Engineer: Which surface of the target, an acyl-CoA thioester hydrolase from Rhodospirillales, does this 67-residue minibinder cover?

Target: MTDKHMQMGHMKEGVHHFPVRVYYEDTDAQGIVYHANYLRYAERARTEFLRLIGVPHQDLVVQHDAGFSVRQLTIHYAAPARIDDALVVQTVLQSARGAVMALRQTIHHCAASLASCPPLVAIDLTLACLNQHGRPTRLPRVLLDALDHSHARP

Starting binder: HPPWTITIRIDPVRDRDGRLAYRVAVTVRNDDGVYPAVVDVDADDVVRVPSPVGGEVEIDVARLLRS

The two are predicted to dock like this:
């Protein structure tokens, strides 16, 4: 069951969309987002993606002994975001196989009136599923089923 | 702002005592080239990556390990 009182994004055609407002705390003295803070936006988006499809990250950890750890991350900075910008983080599952998920996350200015918006930031990441001992463990069936039901799996 | 890229690879390794540790490899790419850096870190370290636009990007490795 999702928490409908706090809507934190939506799925459209297999892509998760997570809204972000840029606050003063996110920005440097020149009013642009610190480069590291885009990773924080992306992390929140991944958390809300799992919640939306019915497998909150905390449930995977506690009930299935399945945590995630980044093994590789590539982040491309094309253009900065500024204070008070409205952004969208898009998350696409690239693959989910064995003990590994690959995701692509892109961050956009996008206003509703734009036909298309090139991303400000693009992130490719590989996540390993680990048990409580830090060892690789297979992606839980409950997660794979949730990804299938949401049409997120390619 | 010219575009640029950070690539981070985190490889688990075992030390002499069999304890889990991590090797972190960082590459920066921009229009002028590729600038590799290799940093061995524990799970709680912050990796500082020089920015081609000035300053540094702080990567919290512990947060990446618990993503």
């Amino acid at each position: 069951m999702t928490d409908k009182h706090m809507q934190m994004g939506h799925m459209k055609e297999g892509v998760h969309h997570f809204p972000v407002r840029v606050y003063y705390e996110d920005t440097d003295a020149q009013g642009i987002v610190y480069h590291a803070n885009y990773l924080r936006y992306a992390e929140r988006a991944r958390t809300e993606f799992l919640r939306l499809i019915g497998v909150p990250h905390q449930d995977l950890v506690v009930q299935h002994d399945a945590g995630f750890s980044v093994r590789q991350l590539t982040i491309h900075y094309a253009a900065p975001a500024r204070i008070d910008d409205a952004l969208v983080v898009q998350t696409v599952l690239q693959s989910a196989r064995g003990a590994v998920m690959a995701l692509r996350q892109t961050i956009h200015h996008c206003a509703a009136s734009l036909a298309s918006c090139p991303p400000l930031v693009a992130i490719d990441l590989t996540l390993a599923c680990l048990n409580q001992h830090g060892r690789p463990t297979r992606l839980p069936r409950v997660l794979l089923d949730a990804l299938d039901h949401s049409h997120a799996r390619p | 702002h010219p575009p640029w890229t950070i690539t981070i690879r985190i490889d688990p390794v075992r030390d002499r005592d069999g304890r889990l540790a991590y090797r972190v490899a960082v590459t920066v790419r921009n229009d002028d080239g590729v600038y590799p850096a290799v940093v061995d870190v524990d799970a709680d370290d912050v990796v500082r990556v020089p920015s081609p636009v000035g300053g540094e990007v702080e990567i919290d490795v512990a947060r990446l390990l618990r993503s």

Analyst: It covers an exposed strand, target F68 to Y77, and the neighbouring helical face bearing H35, R40, E43 and R46. The binder's first strand pairs with the target strand, and its C-terminal end adds more backbone hydrogen bonds. All structures and binding outcomes here come from modelled complexes, not measurements.

Engineer: The first step is H1G+W4Y. Binder H1 grazes target I32, A78 and P80, while W4 rests against target H35 and Y77. How does complex formation respond?

Analyst: It is predicted to be unaffected. G1 makes no lasting contact, while Y4 keeps both ring contacts and hydrogen-bonds to H35. The starting binder remains the working design.

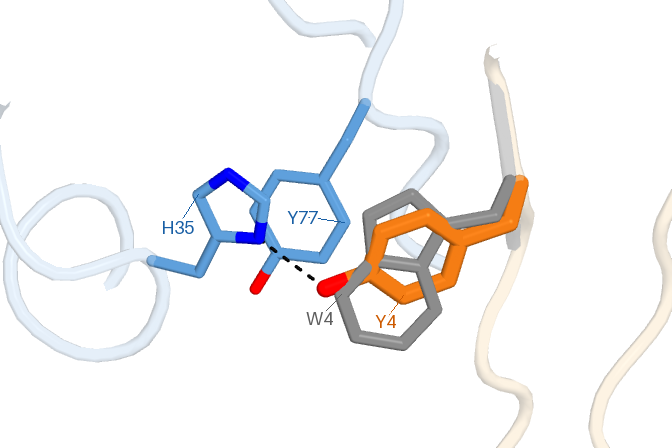
W4Y beside target H35 and Y77, with the old side chain gray, the new one orange and target residues blue. Dashes in these pictures mark polar contacts in a single prediction; the text follows the consensus of the predictions, so the two can differ.

Engineer: Binder R9 only brushes target R71 and Q72. What does R9Y do to the interaction?

Analyst: Nothing notable in the model. Y9 lies against Q72, apparently adding little, and is not kept.

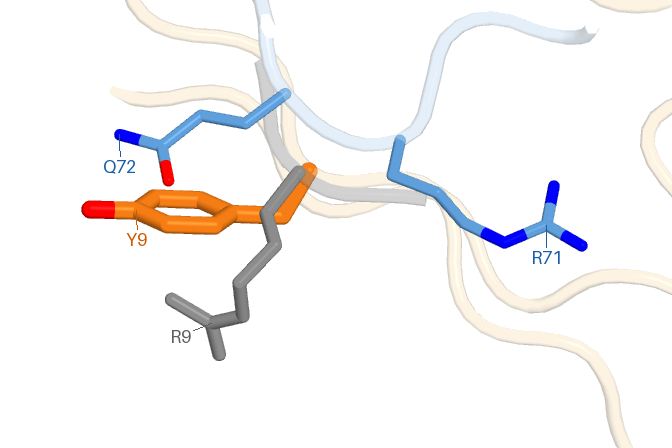
R9Y near target R71 and Q72.

Engineer: In I6V+P12E, binder I6 pairs with target I75 and leans on Y77, while P12 sits against target R71. Stronger or weaker?

Analyst: Predicted weaker, so both are dropped. V6 keeps the backbone pairing but no longer reaches Y77, E12 scarcely meets R71, and binder V57 leaves target H35 and A36. Lost packing may be responsible, but neither replacement can be singled out.

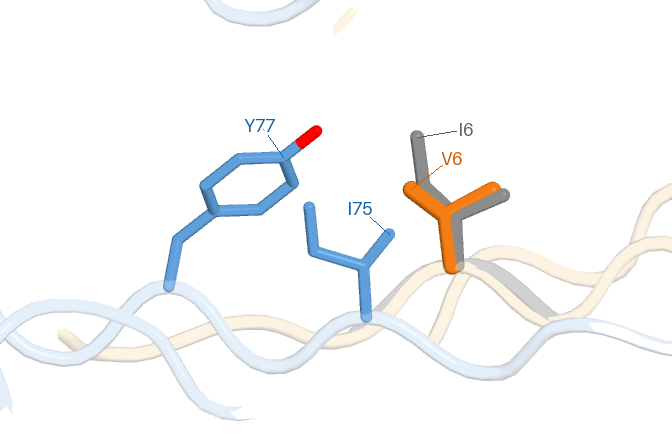
I6V beside target I75 and Y77.

Engineer: Binder L64, in the helix, holds target V70 through both a backbone hydrogen bond and side-chain packing. What is the forecast for L64N?

Analyst: Complex formation is predicted to be strongly disfavoured. N64 loses both holds, and hydrogen bonds from binder L65 and S67 to target S69 and R46 disappear. A polar amide probably cannot seat this segment as leucine does. L64 stays.

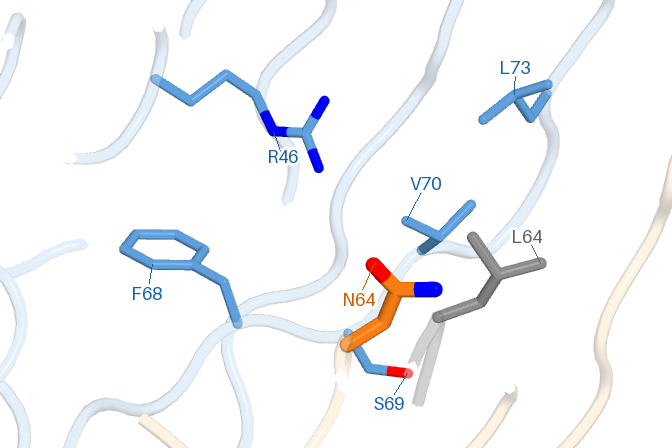
L64N among target R46, F68, S69, V70 and L73.

Engineer: What does W4F+R16E do? Binder W4 contacts target H35 and Y77, and R16 has no steady partner on the target.

Analyst: The modelled interaction holds. F4 preserves the packing and the backbone bond to Y77, and E16 stays clear, suggesting that a smaller aromatic suffices at position 4. Neither is kept.

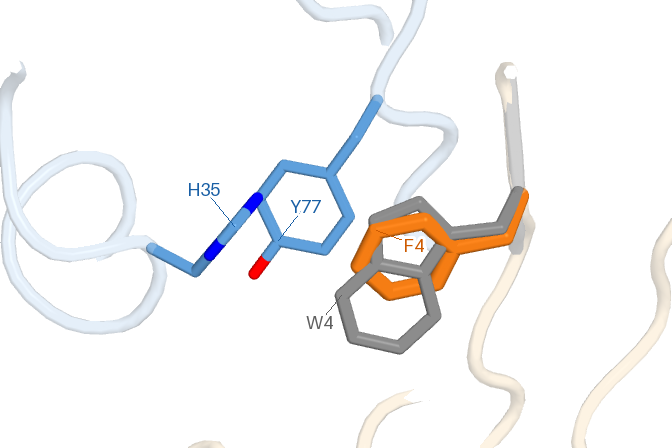
W4F beside target H35 and Y77.

Engineer: Binder R14 sits near another positive charge, target R135. Is R14H stronger or weaker?

Analyst: Neither; predicted binding is about equal, and R14 stays. Histidine removes that close pairing of charges, so any repulsion there seems minor.

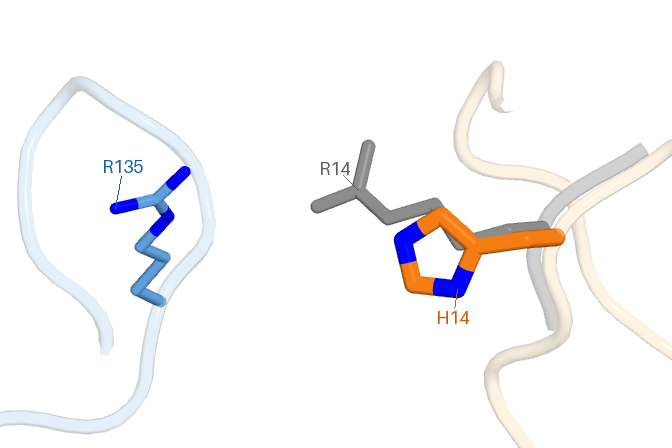
R14H near target R135.

Engineer: Binder R66, in the terminal loop, skims target E43 and F68. How does R66W affect complex formation?

Analyst: It is predicted to be disfavoured, so R66 stays. W66 only grazes target F68 and N131, and binder R63 stops packing against E43. The bulky ring may unsettle its neighbours, though the contacts offer little explanation.

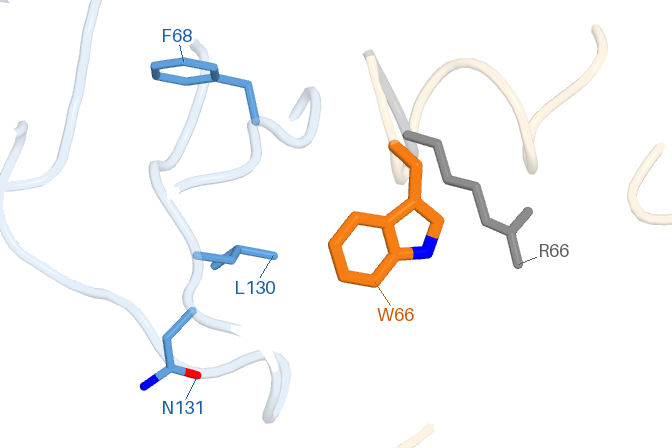
R66W near target F68, L130 and N131.

Engineer: Binder T7 hydrogen-bonds to target T74, and A21 has no lasting target contact. What does T7R+A21R do?

Analyst: It tightens the modelled interaction and becomes the working design. R7 gives up that bond, and R21 stays off the target. Elsewhere, binder E58 gains hydrogen bonds to target Y34 and H35, and binder R63 settles against target R40, while binder P12 and V57 lose their packing. The gain may be indirect, and neither replacement can take the credit alone.

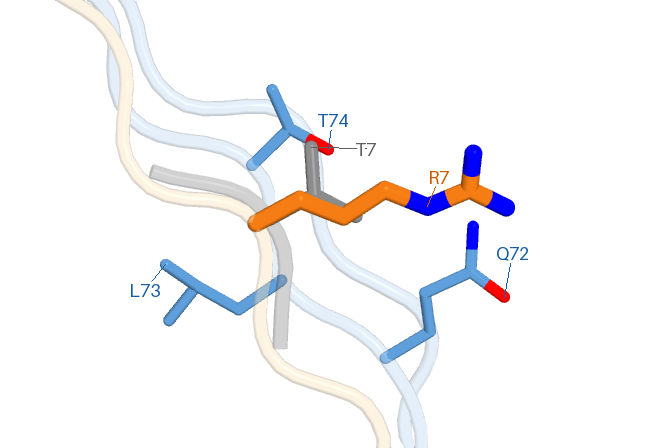
T7R beside target Q72, L73 and T74.

Engineer: Binder R63 forms a salt bridge with target E43 and lies against target R40. Is R63L stronger or weaker?

Analyst: Predicted stronger, and it joins the working design. L63 nestles against target L39, R40 and E43, and binder D60 gains a salt bridge with R40. Leucine likely suits the nonpolar parts of those side chains while removing a positive charge beside R40, outweighing the lost bridge.

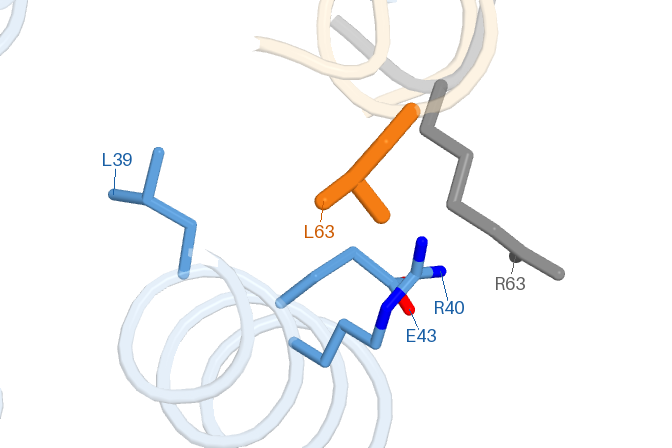
R63L against target L39, R40 and E43.

Engineer: Binder N30, on the second strand, has no steady target contact. What is expected of N30A?

Analyst: It is predicted to leave complex formation unaffected, and is not kept. A30 is also away from the target. Binder H1 slips off target P80 at no apparent cost.

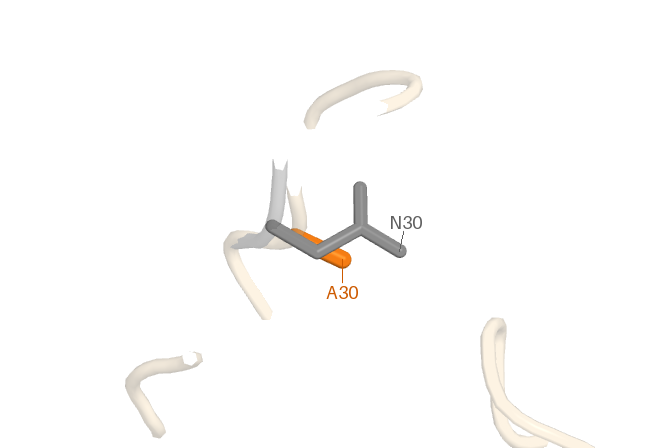
N30A, with no target residue close enough to draw.

Engineer: Binder R66 now brushes only target F68. What does R66K do?

Analyst: Nothing notable; the predicted interaction holds. Lysine offers the same charge and light touch, and R66 stays.

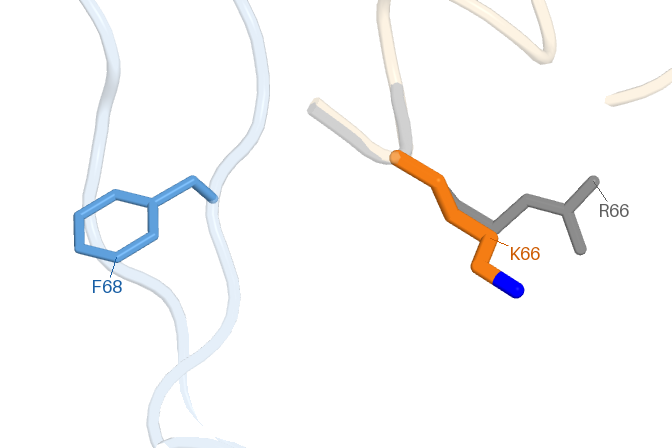
R66K near target F68.

Engineer: Take I6L+R9K. Binder I6 now packs against both target I75 and Y77, and R9 skims target R71 and Q72. Stronger or weaker?

Analyst: About equal in the prediction, so neither is kept. L6 retains its pairing and packing with I75 but loses Y77, and K9 behaves like arginine. That Y77 contact looks dispensable here.

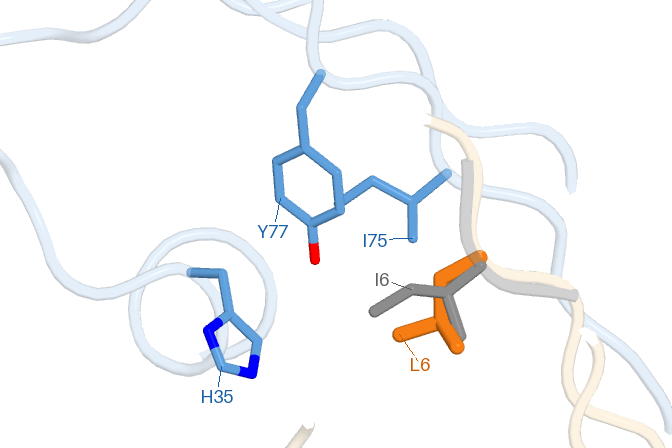
I6L among target H35, I75 and Y77.

Engineer: Binder L64 still packs against and hydrogen-bonds to target V70. What is the forecast for L64V?

Analyst: Complex formation is predicted to be strongly disfavoured, so L64 stays. V64 still touches V70, but the backbone bond passes to binder L65. Binder E58 also loses target Y34, and binder I6 its packing on target I75. The shorter, β-branched valine probably shifts the helix, so hydrophobicity alone seems insufficient.

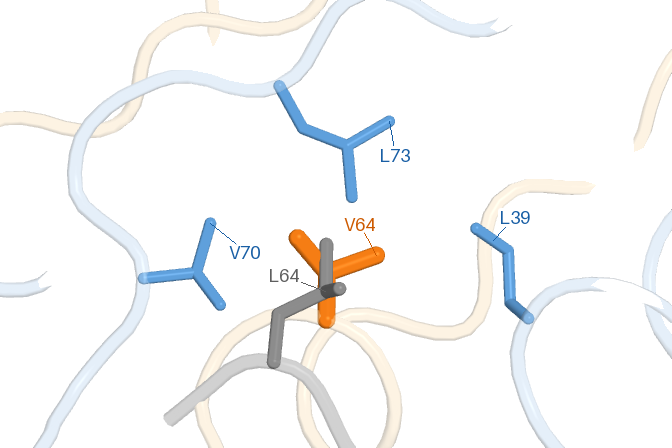
L64V among target L39, V70 and L73.

Engineer: What does R66L do to the interaction, given binder R66's light contact with target F68?

Analyst: It holds in the model. L66 just grazes target E43 and F68, so positive charge seems unnecessary here. The working design is unchanged.

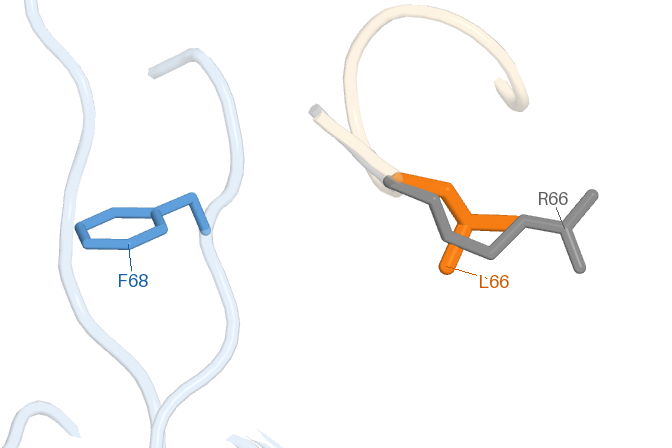
R66L near target F68.

Engineer: In R7N+L64V, binder R7 brushes target L73 and T74, and L64 has its two holds on target V70. Stronger or weaker?

Analyst: Predicted weaker, and both are dropped. N7 hydrogen-bonds to T74, but the V70 backbone bond again moves to binder L65, and binder E58 loses target Y34 and H35. Valine is the likely cause, given its effect alone, though asparagine may soften the loss.

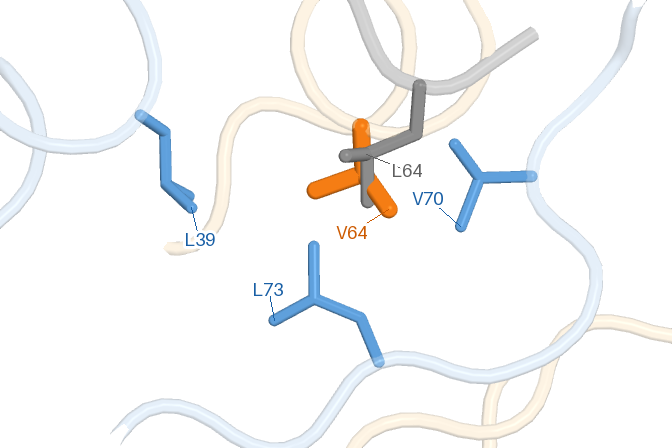
L64V, made together with R7N, among target L39, V70 and L73.

Engineer: Binder R9 still skims target R71 and Q72. How does R9D affect complex formation?

Analyst: It is predicted to be unaffected, and R9 stays. D9 remains at the margin, apparently gaining nothing from the positive charge of R71.

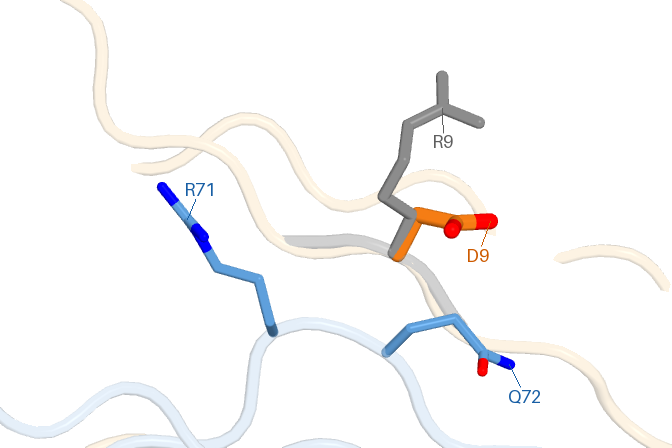
R9D near target R71 and Q72.

Engineer: Which design is best overall?

Analyst: The one carrying T7R+A21R+R63L. It is predicted to bind far better than the start, with a confidently modelled interface.

Final binder: HPPWTIRIRIDPVRDRDGRLRYRVAVTVRNDDGVYPAVVDVDADDVVRVPSPVGGEVEIDVALLLRS

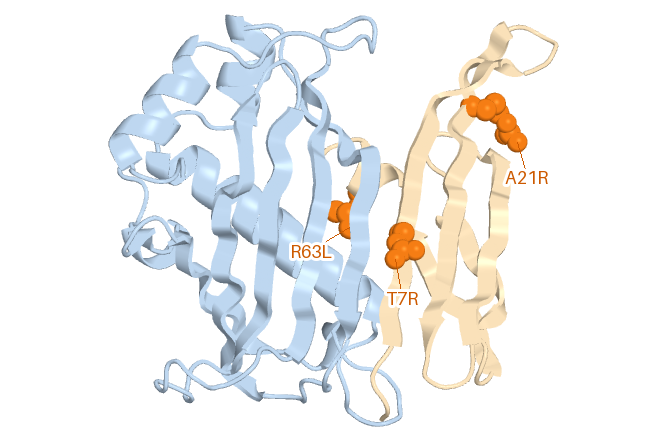
The final complex, target pale blue and binder pale orange, with side chains that differ from the start as orange spheres.

Engineer: What does this target want from a binder?

Analyst: The predictions favour backbone pairing along the target strand, with binder positions 4, 6, 8 and 10 meeting target Y77, I75, L73 and R71, and positions 64, 65 and 67 bonding to target V70, S69 and F68. Binder position 4 accepts any of the aromatics tried, and position 6 isoleucine or leucine.

They also favour leucine at binder position 64, against target V70, and at 63, against target L39, R40 and E43. Binder E58 and D60 supply polar partners for target Y34, H35 and R40. Arginines at binder positions 7 and 21 are supported only as a pair, while positions 9, 14 and 30 tolerate the replacements tried.

The predictions argue against asparagine or valine at binder position 64, arginine at 63, tryptophan at 66 and the combination I6V+P12E.